The target was a P-II family nitrogen regulator from a Gammaproteobacteria bacterium.

Target sequence: MADKENIMVFCKITAIIRPEKLEAVEDVLKQKKVRGMTVSKVKGFGEYANFYTSDWLCTHVRVEVFAEAERGEEYAAAIMQAAYTGVEGDGIVAVSPVQSVYHVRLQKKCDRQPC

Starting antibody Fv (heavy chain H: and light chain L:, each numbered sequentially; target residues carry no prefix): VH: QVQLQESGPGLVKPSETLSLTCTVSGGSISSGLYLWGWIRQPPGKGLEWIGSILLEIMTYYNPSLKSRVTISVDTSKNQFSLKMNSMTAADTAVYYCARDGDEDSEEIHLWESHPFGYWGQGTLVTVSS VL: QSALTQPPSVSGAPGQRVAISCTGSSAFTDTDFSVHWYQQLPRTAPKLLIYGNSNRASGVPDRFSGSQSGTSASLVITGLQPEDEADYFCQSIDNSEKKEVFGTGTKVTVL

The predicted pose of the binder on its target:
Amino acid sequence: MADKENIMVFCKITAIIRPEKLEAVEDVLKQKKVRGMTVSKVKGFGEYANFYTSDWLCTHVRVEVFAEAERGEEYAAAIMQAAYTGVEGDGIVAVSPVQSVYHVRLQKKCDRQPC
Amino acid sequence: QVQLQESGPGLVKPSETLSLTCTVSGGSISSGLYLWGWIRQPPGKGLEWIGSILLEIMTYYNPSLKSRVTISVDTSKNQFSLKMNSMTAADTAVYYCARDGDEDSEEIHLWESHPFGYWGQGTLVTVSS
Amino acid sequence: QSALTQPPSVSGAPGQRVAISCTGSSAFTDTDFSVHWYQQLPRTAPKLLIYGNSNRASGVPDRFSGSQSGTSASLVITGLQPEDEADYFCQSIDNSEKKEVFGTGTKVTVL
């Protein structure tokens, strides 16, 4: 109990993926009972896009999911598999530790699962 | 202000396909991350969600209608459309197009209910032989 | 089948308070139950009144308010006015099917 603050109970999974792969990612995360996900449009360059032309900006989507820390690698692997094409520009998935999650509407700190 | 207007035939024969178009004005359909939806209301009855499109990303359909409905977008005309196959008398209704009410165009929270803040005036579609 | 149940009608005199319930089956209430409310005047499109249980849409008078508890949400109209006579619908999502659902509707009559 006293060391609970030093153990990351939650994580955030951030994925930058092709828009046409969002449905596959949504389906796999829904099957795994993830409670929700946030999507935004992003523009990428570098190894994900053709940086050296005037058309080097491409549209990807960013997916963000909060989850239990012990499930983070499982969710990241599922997203990676669902978003795969094998072609340059598939994107990345990152798992970040999250110290605390709060539910705004319920006005409470989440204790075991992102609420 | 974003404004929506339905257009299409008011009369469809049984078994034929309904095609409706929603023309968006006062804003670009492609400028943000919005859900664009179709909702219908049989005369004297309640509202039924048909489906919504998240532009260039995903389309969500009412499972009871999914097998015969297609929603699409033409960004060059600032329009989105409904196609519904195999119409029957039970499909007689006022059809509305709508956009979600979220003014934040940068992100969307999936799997939450999205309120429809902007509606077209509606168009009556009658299915009769 | 998922359903949002509302009373078919409620009535009140001008100046009175009326409340409209919206009760969700388990398809809606096993997760965060979030409800939106619409007013539909005769032969017009629905108009968003309340979103996310309790937030008033722009331009909606403060005599309209919403709340949610347990398996039910409520729309309250205080200071009832003749122009409030309309049909009112709630909305929520059956998240397992990704299906937006509207309530059965309530006719408000001003006496």
């Amino acid at each position: 109990m006293a060391d609970k603050e030093n153990i990351m109970v939650f994580c955030k999974i951030t994925a930058i993926i092709r828009p046409e792969k969002l449905e596959a990612v949504e389906d796999v995360l829904k099957q795994k009972k993830v409670r929700g996900m946030t999507v935004s449009k992003v523009k990428g360059f570098g190894e994900y896009a053709n940086f050296y032309t005037s058309d080097w900006l491409c549209t990807h989507v960013r997916v963000e999911v909060f989850a239990e820390a012990e499930r983070g690698e499982e969710y990241a692997a599922a997203i990676m598999q669902a978003a795969y094409t094998g072609v340059e520009g598939d994107g990345i998935v990152a798992v970040s530790p999250v110290q605390s999650v709060y539910h705004v509407r319920l006005q409470k700190k989440c204790d075991r699962q992102p609420c | 202000q974003v404004q929506l207007q339905e257009s299409g035939p008011g009369l469809v024969k049984p078994s034929e396909t309904l095609s409706l178009t929603c023309t968006v004005s006062g804003g670009s359909i492609s400028s943000g991350l919005y859900l664009w939806g179709w909702i219908r209301q049989p005369p004297g009855k309640g509202l039924e969600w048909i489906g919504s499109i998240l532009l260039e990303i995903m389309t969500y359909y009412n499972p009871s209608l999914k097998s015969r409905v297609t929603i699409s977008v033409d960004t060059s005309k600032n329009q989105f459309s409904l196609k519904m196959n195999s119409m029957t008398a039970a499909d007689t209704a006022v059809y509305y197009c709508a956009r979600d009410g979220d003014e934040d165009s940068e992100e969307i929270h999936l799997w939450e209910s999205h309120p429809f803040g902007y509606w077209g005036q509606g168009t009556l579609v009658t299915v009769s032989s | 089948q998922s359903a949002l149940t509302q009373p078919p009608s409620v009535s009140g005199a001008p100046g009175q308070r009326v409340a409209i319930s919206c009760t969700g089956s388990s398809a809606f209430t096993d997760t965060d139950f979030s409800v939106h409310w619409y007013q539909q005047l005769p032969r017009t499109a629905p108009k968003l009144l309340i979103y996310g249980n309790s937030n008033r849409a722009s331009g909606v008078p403060d005599r309209f308010s919403g709340s949610q508890s347990g398996t039910s949400a409520s729309l309250v109209i205080t200071g009832l006015q003749p122009e409030d006579e309309a049909d009112y619908f709630c909305q929520s999502i059956d998240n397992s099917e990704k299906k937006e659902v509207f309530g059965t509707g309530t006719k408000v009559t001003v006496l």

All structures and binding outcomes described here were computed, not measured.

Step 1 combined H:E106M, H:W111V, L:F33I and L:N95F. In CDR-H3, H:Trp111 had hydrogen-bonded to Glu26 and lain against Leu29, Lys30 and Val34 through Met37. L:Asn95 had hydrogen-bonded to Lys30, while H:Glu106 and L:Phe33 only grazed the target. The set was predicted to destabilize the complex and was dropped. No reliable pose emerged. Loss of the large indole ring was a plausible cause, although the mutations were not separated.

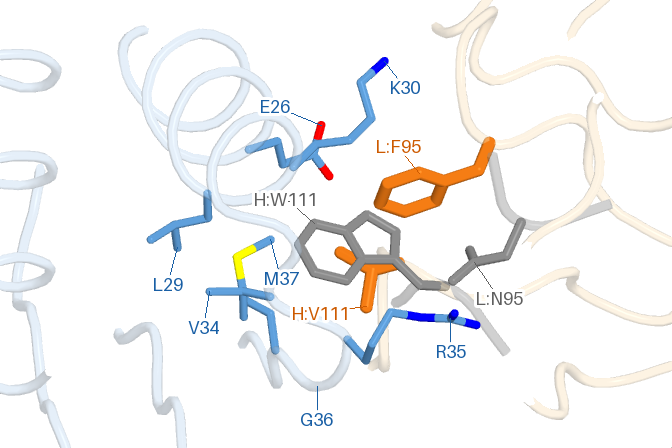
H:W111V and L:N95F beside Glu26, Lys30 and Val34 through Met37, with old side chains in gray, new ones in orange and target residues in blue. The close-ups each come from a single predicted structure, whose polar contacts are dashed; the text counts only contacts that most of the models share.

Step 2 introduced H:M58L in CDR-H2, where the methionine had rested on the helix residues Leu22 and Glu23. This variant was predicted to bind more tightly and became the parent sequence. Leucine kept both contacts, while L:Asp32 lost its packing against Arg105. The contacts did not explain the gain, though a less flexible hydrophobic side chain may have been cheaper to immobilize.

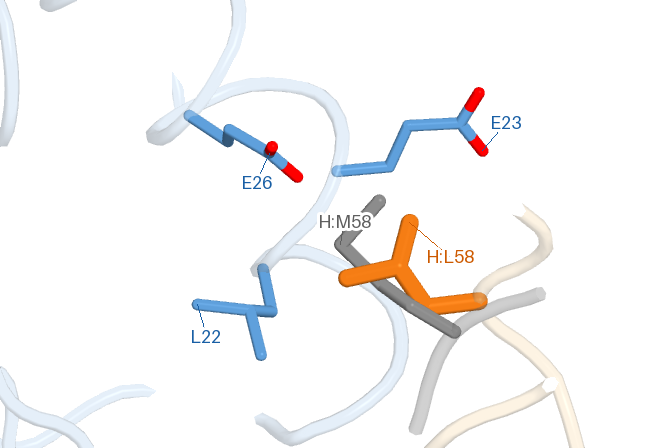
H:M58L with Leu22, Glu23 and Glu26.

In step 3, L:K98Y replaced a CDR-L3 lysine that had formed a salt bridge with Glu26 and leaned on Lys30. Predicted binding was essentially unchanged, so the parent sequence was kept. The tyrosine only brushed Lys30, and L:Asn95 lost its backbone hydrogen bond to that residue. The salt bridge apparently contributed little net stability.

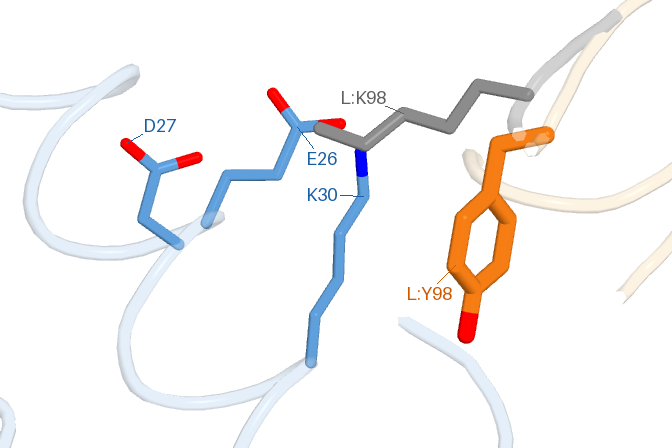
L:K98Y with Glu26, Asp27 and Lys30.

Step 4 made H:W111Y, L:N95W and L:K98Y together, replacing the broadly packed tryptophan and two light-chain residues that had engaged Lys30. The result was a predicted loss, and none was retained. H:Tyr111 hydrogen-bonded to the Glu26 backbone but did not reach Leu29 or Val34. L:Trp95 found no stable partner, and L:Tyr98 lay against Lys30. As L:K98Y alone had been neutral, suspicion fell on the other two mutations; a hydroxyl may have kept the ring from settling among the hydrophobic residues.

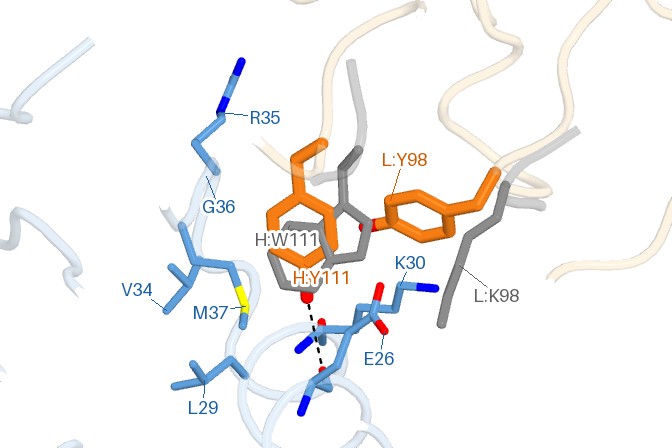
H:W111Y and L:K98Y with Glu26, Leu29, Lys30 and Val34 through Met37.

Step 5 tested L:T31E in CDR-L1, where the threonine had packed and hydrogen-bonded with Arg35. Little change in binding was predicted, and the parent sequence stood. Despite its complementary charge, the glutamate scarcely met Arg35, and neighbouring L:Asp32 lost its salt bridge to Arg105. New polar contacts, from L:Asn95 to Lys30 and from L:Lys98 to Asp27, may have offset these losses.

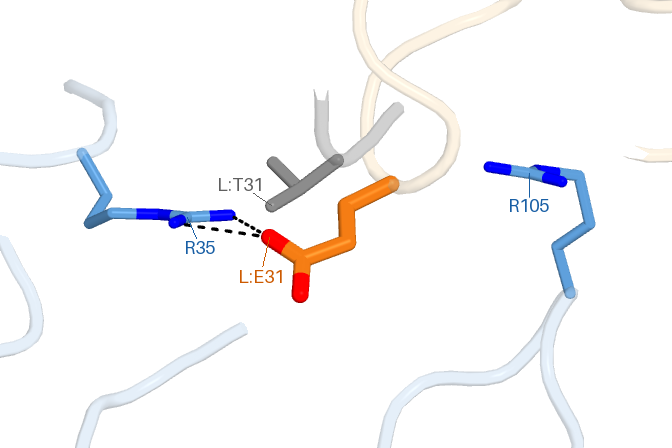
L:T31E with Arg35 and Arg105.

H:S30Y, in step 6, altered a CDR-H1 serine whose backbone had hydrogen-bonded to Lys41. The variant was predicted to bind about as well as the parent sequence and was not adopted. Tyrosine preserved that bond and added packing against target Trp56 and Leu57, but L:Asn95 lost its backbone bond to Lys30 and L:Lys98 its salt bridge to Glu26. Gains on one side seemed to be cancelled on the other.

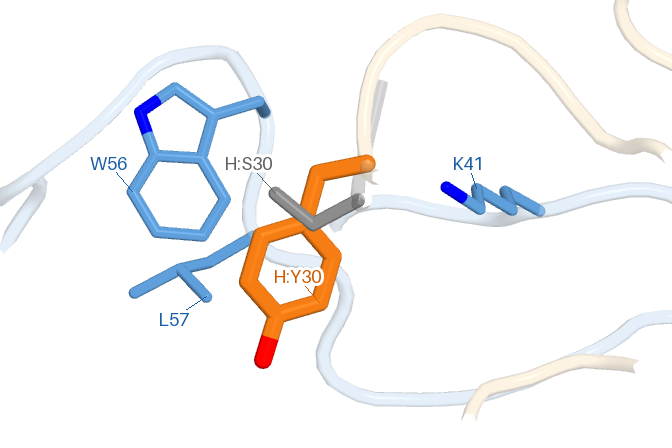
H:S30Y with target Lys41, Trp56 and Leu57.

Step 7 comprised H:L55R, H:I108N and L:S96W. H:Leu55 had contacted Lys41 and Val61, H:Ile108 had paired backbone to backbone with the strand residue Val39, and L:Ser96 had lightly touched Lys30. A large loss was predicted, and the set was discarded. The variant could not be placed with confidence. Arginine may have been repelled by Lys41, and asparagine favours strand geometry less than isoleucine does, but neither effect was isolated.

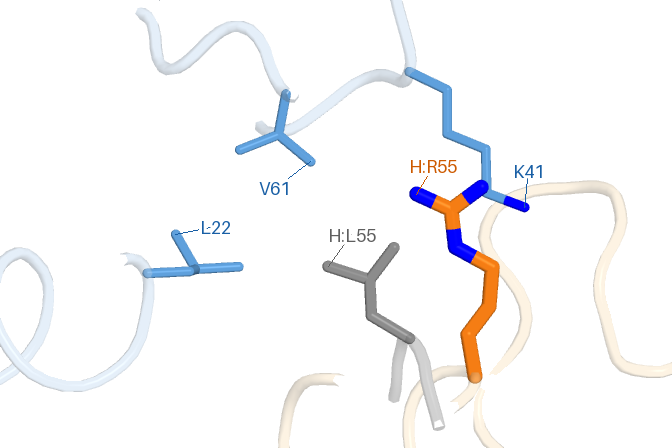
H:L55R with Leu22, Lys41 and Val61, the variant being superimposed on the pose of the parent sequence.

Step 8 brought together H:L33Y, L:T31L and L:E97S. H:Leu33 had sat against Val39 and Ser40, L:Thr31 had bonded to Arg35, and L:Glu97 had made marginal contact with Lys30. These mutations were predicted to destabilize the complex severely and were set aside. The binding mode was left uncertain. Because the threonine had been replaced without penalty in step 5, crowding of the strand by tyrosine was one reasonable, unproven explanation.

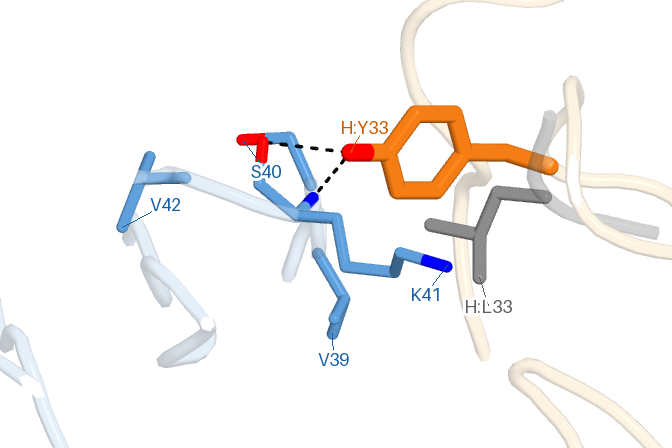
H:L33Y with Val39, Ser40, Lys41 and Val42.

In step 9, H:G32K, H:L33F and H:H109M changed three residues facing the same target strand. H:Gly32 had made a backbone hydrogen bond to Lys41, H:Leu33 had touched Val39 and Ser40, and H:His109 had packed and hydrogen-bonded with Thr38. The variant was predicted to bind more weakly, leaving the parent sequence in place. No dependable pose was obtained. Possible causes included a positive charge near Lys41, another ring at H:33 and removal of the histidine's hydrogen bond.

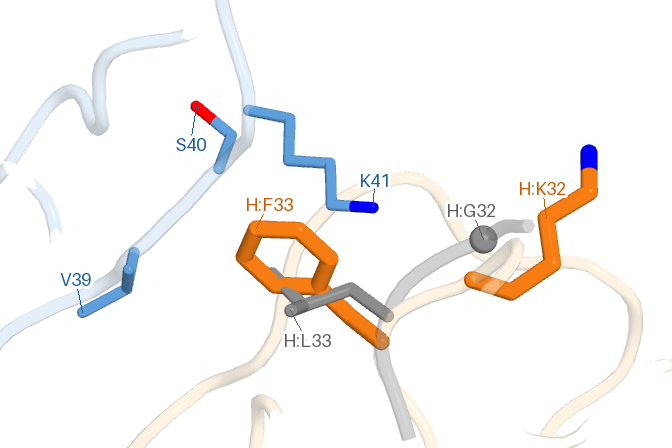
H:L33F and H:G32K with Val39, Ser40 and Lys41.

Step 10 joined H:Y60L, H:W111F and L:K98Y. All three original residues had engaged Glu26, the two aromatics through hydrogen bonds and the lysine through a salt bridge. The combination was predicted to stabilize the complex and became the parent sequence. H:Phe111 packed against the same residues as tryptophan had, including Leu29 and Val34, without the hydrogen bond. H:Leu60 hardly reached Glu26, and L:Tyr98 rested on Lys30 and bonded to the Val34 backbone. H:Ile57 gained contact with Leu22 and H:Leu58 with Glu26, while CDR-H1 lost its backbone bonds to Lys41 and its packing on Val39. No single mutation could be credited, but polar bonds to Glu26 appeared dispensable when packing was preserved.

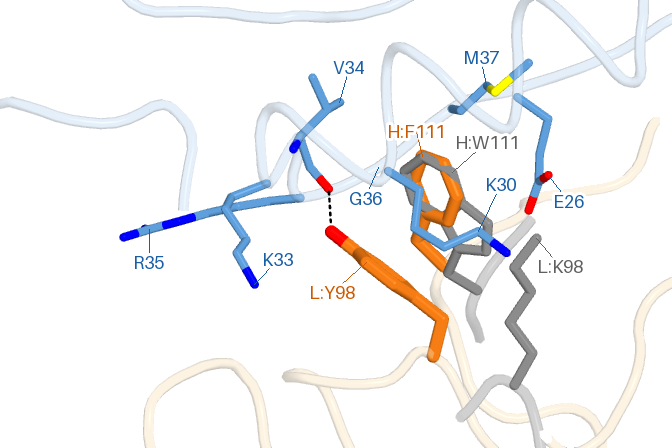
H:W111F and L:K98Y with Glu26, Lys30 and Lys33 through Met37.

Step 11 made the single mutation H:I57L in CDR-H2, where isoleucine had contacted Pro19 and Leu22. A predicted gain followed, and the mutation was carried forward. Leucine held both contacts and also reached Val61. Elsewhere, H:Leu58 lost contact with Leu22 and L:Ser96 gained a backbone hydrogen bond to Lys33. Moving the branch point farther from the backbone probably fitted this hydrophobic patch better.

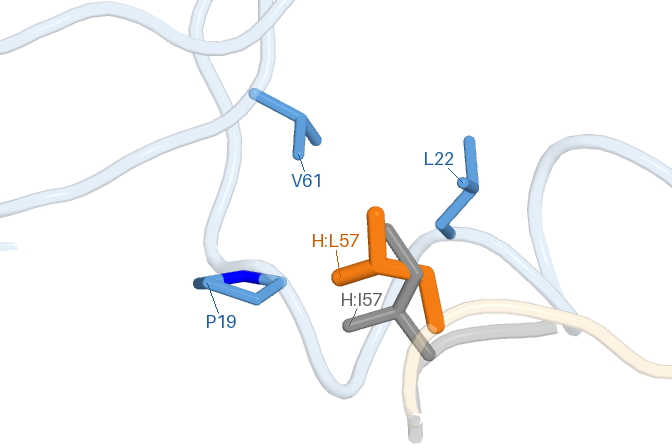
H:I57L with Pro19, Leu22 and Val61.

Step 12 consisted of H:H109Y, L:D32Y and L:Y98D. H:His109 had hydrogen-bonded to Thr38, L:Asp32 had engaged His103 and Arg105, and L:Tyr98 had contacted Lys30 and the Val34 backbone. Weaker binding was predicted, and the variant was abandoned. H:Tyr109 spread over Gly36 through Thr38 without the hydrogen bond, L:Tyr32 traded its polar contacts for packing on Arg35, and L:Asp98 lay near the like-charged Glu26. Lost polar pairing and charge repulsion could each have contributed.

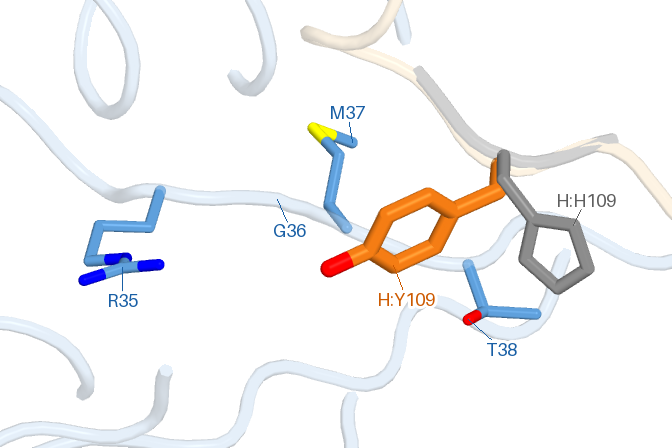
H:H109Y with Arg35, Gly36, Met37 and Thr38.

In step 13, L:Y98G removed the side chain that had lain along Lys30 and bonded to the Val34 backbone. The predicted stability of the complex stayed much the same, and the parent sequence kept its tyrosine. Glycine made no persistent contact, which suggested that the tyrosine's interactions were worth little in this background.

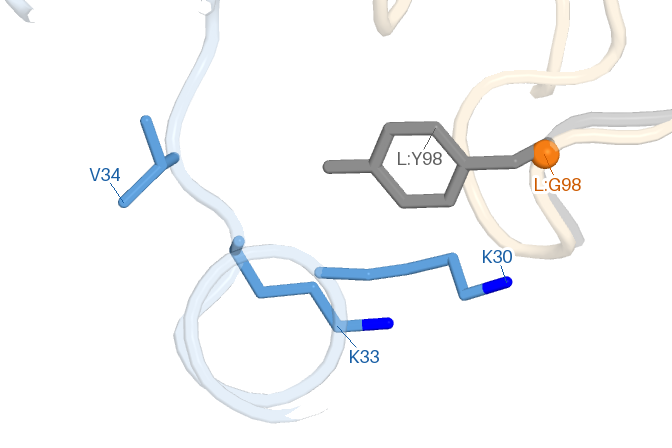
L:Y98G with Lys30, Lys33 and Val34.

Step 14 examined H:F111V alone. The phenylalanine had occupied the site formed by Glu26, Leu29, Lys30 and Val34 through Met37. The variant was predicted to bind far more weakly and was rejected. Valine touched only Lys30 and Gly36, and the light chain lost hydrogen bonds from L:Gln68 to Arg105 and from L:Ser96 to Lys33. Valine was probably too short to fill the site, consistent with step 1 and with an anchoring role for the ring.

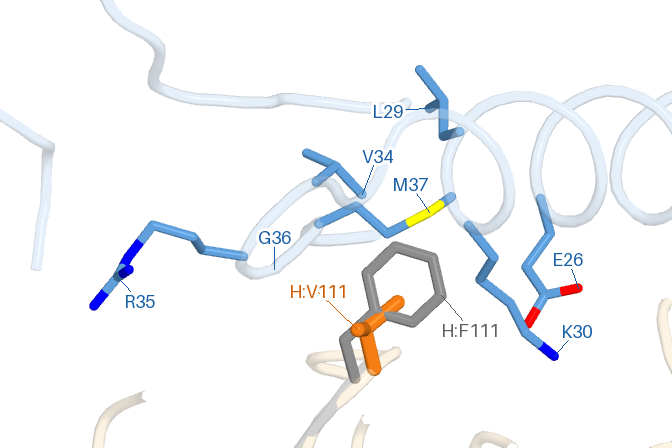
H:F111V with Glu26, Leu29, Lys30 and Val34 through Met37.

Step 15 combined H:L55Q, L:D30E, L:T31E and L:N95L. H:Leu55 had only skimmed Lys41, L:Thr31 had rested on Arg35, and L:Asp30 and L:Asn95 had lacked lasting contacts. Together they were predicted to stabilize the complex, giving a new parent sequence. H:Gln55 hydrogen-bonded to Lys41, and L:Leu95 packed against Arg35. CDR-L1 engaged the target's C-terminal region differently: L:Glu30, L:Glu31 and L:Phe33 made backbone hydrogen bonds to Arg105, and L:Glu31 made another to His103 and a salt bridge with Lys108. The glutamates also touched Leu106 and Cys115. L:Asp32 left His103 and Arg105 for a salt bridge with Arg35, and L:Ser96 lost its bond to Lys33. An acidic loop plausibly suited this basic surface, but L:T31E alone had been neutral in step 5, so the gain could be assigned only to the set.

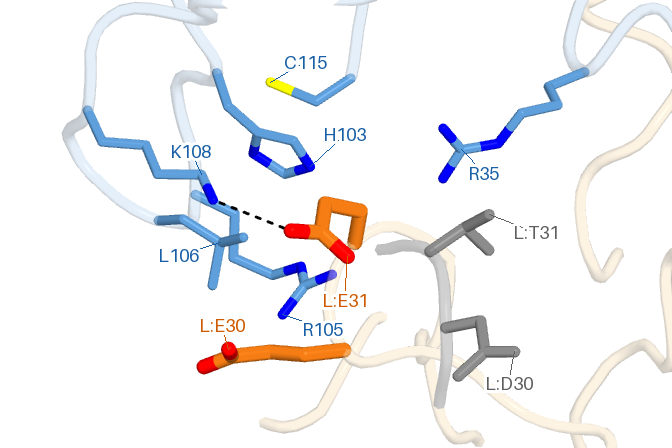
L:T31E and L:D30E with Arg35, His103, Arg105, Leu106, Lys108 and Cys115, the earlier binder being superimposed on the new pose.

In step 16, L:Y98K restored the original lysine in place of the tyrosine that had contacted Lys30 and the Val34 backbone. The reversion brought a predicted loss and was not kept. Lysine reproduced both contacts without regaining its salt bridge to Glu26, and L:Leu95 lost its packing on Arg35. Since lysine and tyrosine had been interchangeable in step 3, the effect seemed to depend on context, perhaps through an unpaired positive charge near Lys30.

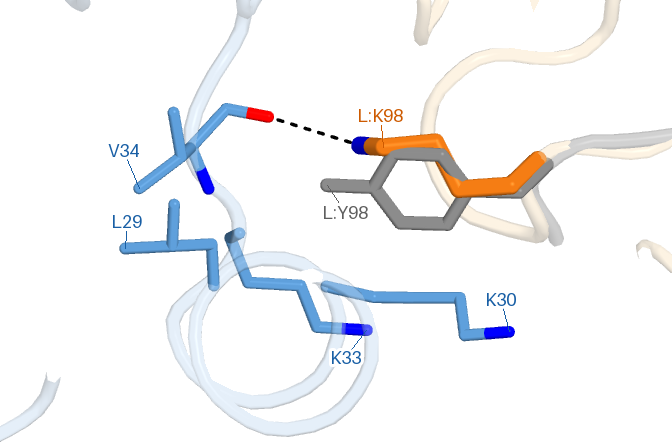
L:Y98K with Leu29, Lys30, Lys33 and Val34.

The best design was that of step 15, which had a confidently modelled interface and was predicted to bind far more tightly than the starting Fv. It carried H:L55Q, H:I57L, H:M58L, H:Y60L, H:W111F, L:D30E, L:T31E, L:N95L and L:K98Y.

Final sequence: VH: QVQLQESGPGLVKPSETLSLTCTVSGGSISSGLYLWGWIRQPPGKGLEWIGSILQELLTLYNPSLKSRVTISVDTSKNQFSLKMNSMTAADTAVYYCARDGDEDSEEIHLFESHPFGYWGQGTLVTVSS VL: QSALTQPPSVSGAPGQRVAISCTGSSAFTEEDFSVHWYQQLPRTAPKLLIYGNSNRASGVPDRFSGSQSGTSASLVITGLQPEDEADYFCQSIDLSEYKEVFGTGTKVTVL

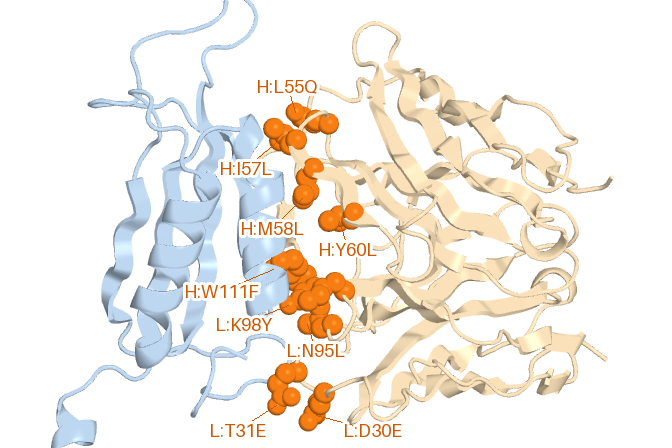
The whole final complex, with the target in pale blue, the binder in pale orange and side chains that differ from the start as orange spheres.

Overall, the predictions favoured an interface centred on CDR-H3. This called for a large hydrophobic ring at H:111, between the target helix and Val34 through Met37, with phenylalanine in the best design. Beside it, H:Ile108 and H:Leu110 paired with the backbone of Val39 and Met37, and H:His109 hydrogen-bonded to Thr38. Leucine was preferred at both H:57, against Pro19 and Leu22, and H:58, against Glu23 and Glu26. With support only from a combined change, the predictions also favoured a neutral hydrogen-bonding residue at H:55 facing Lys41, leucine at L:95 on Arg35, and acidic residues at L:30 through L:32 along the surface bearing Arg35, Arg105 and Lys108.

The clearest things to avoid were a small side chain at H:111 and, in the final background, lysine at L:98, where an uncharged residue appeared safest. Aromatics at H:33, positive charges near Lys41, tyrosine at H:111 and replacements of H:Ile108 or H:His109 occurred only in combinations with predicted losses, and so warranted caution without being individually ruled out.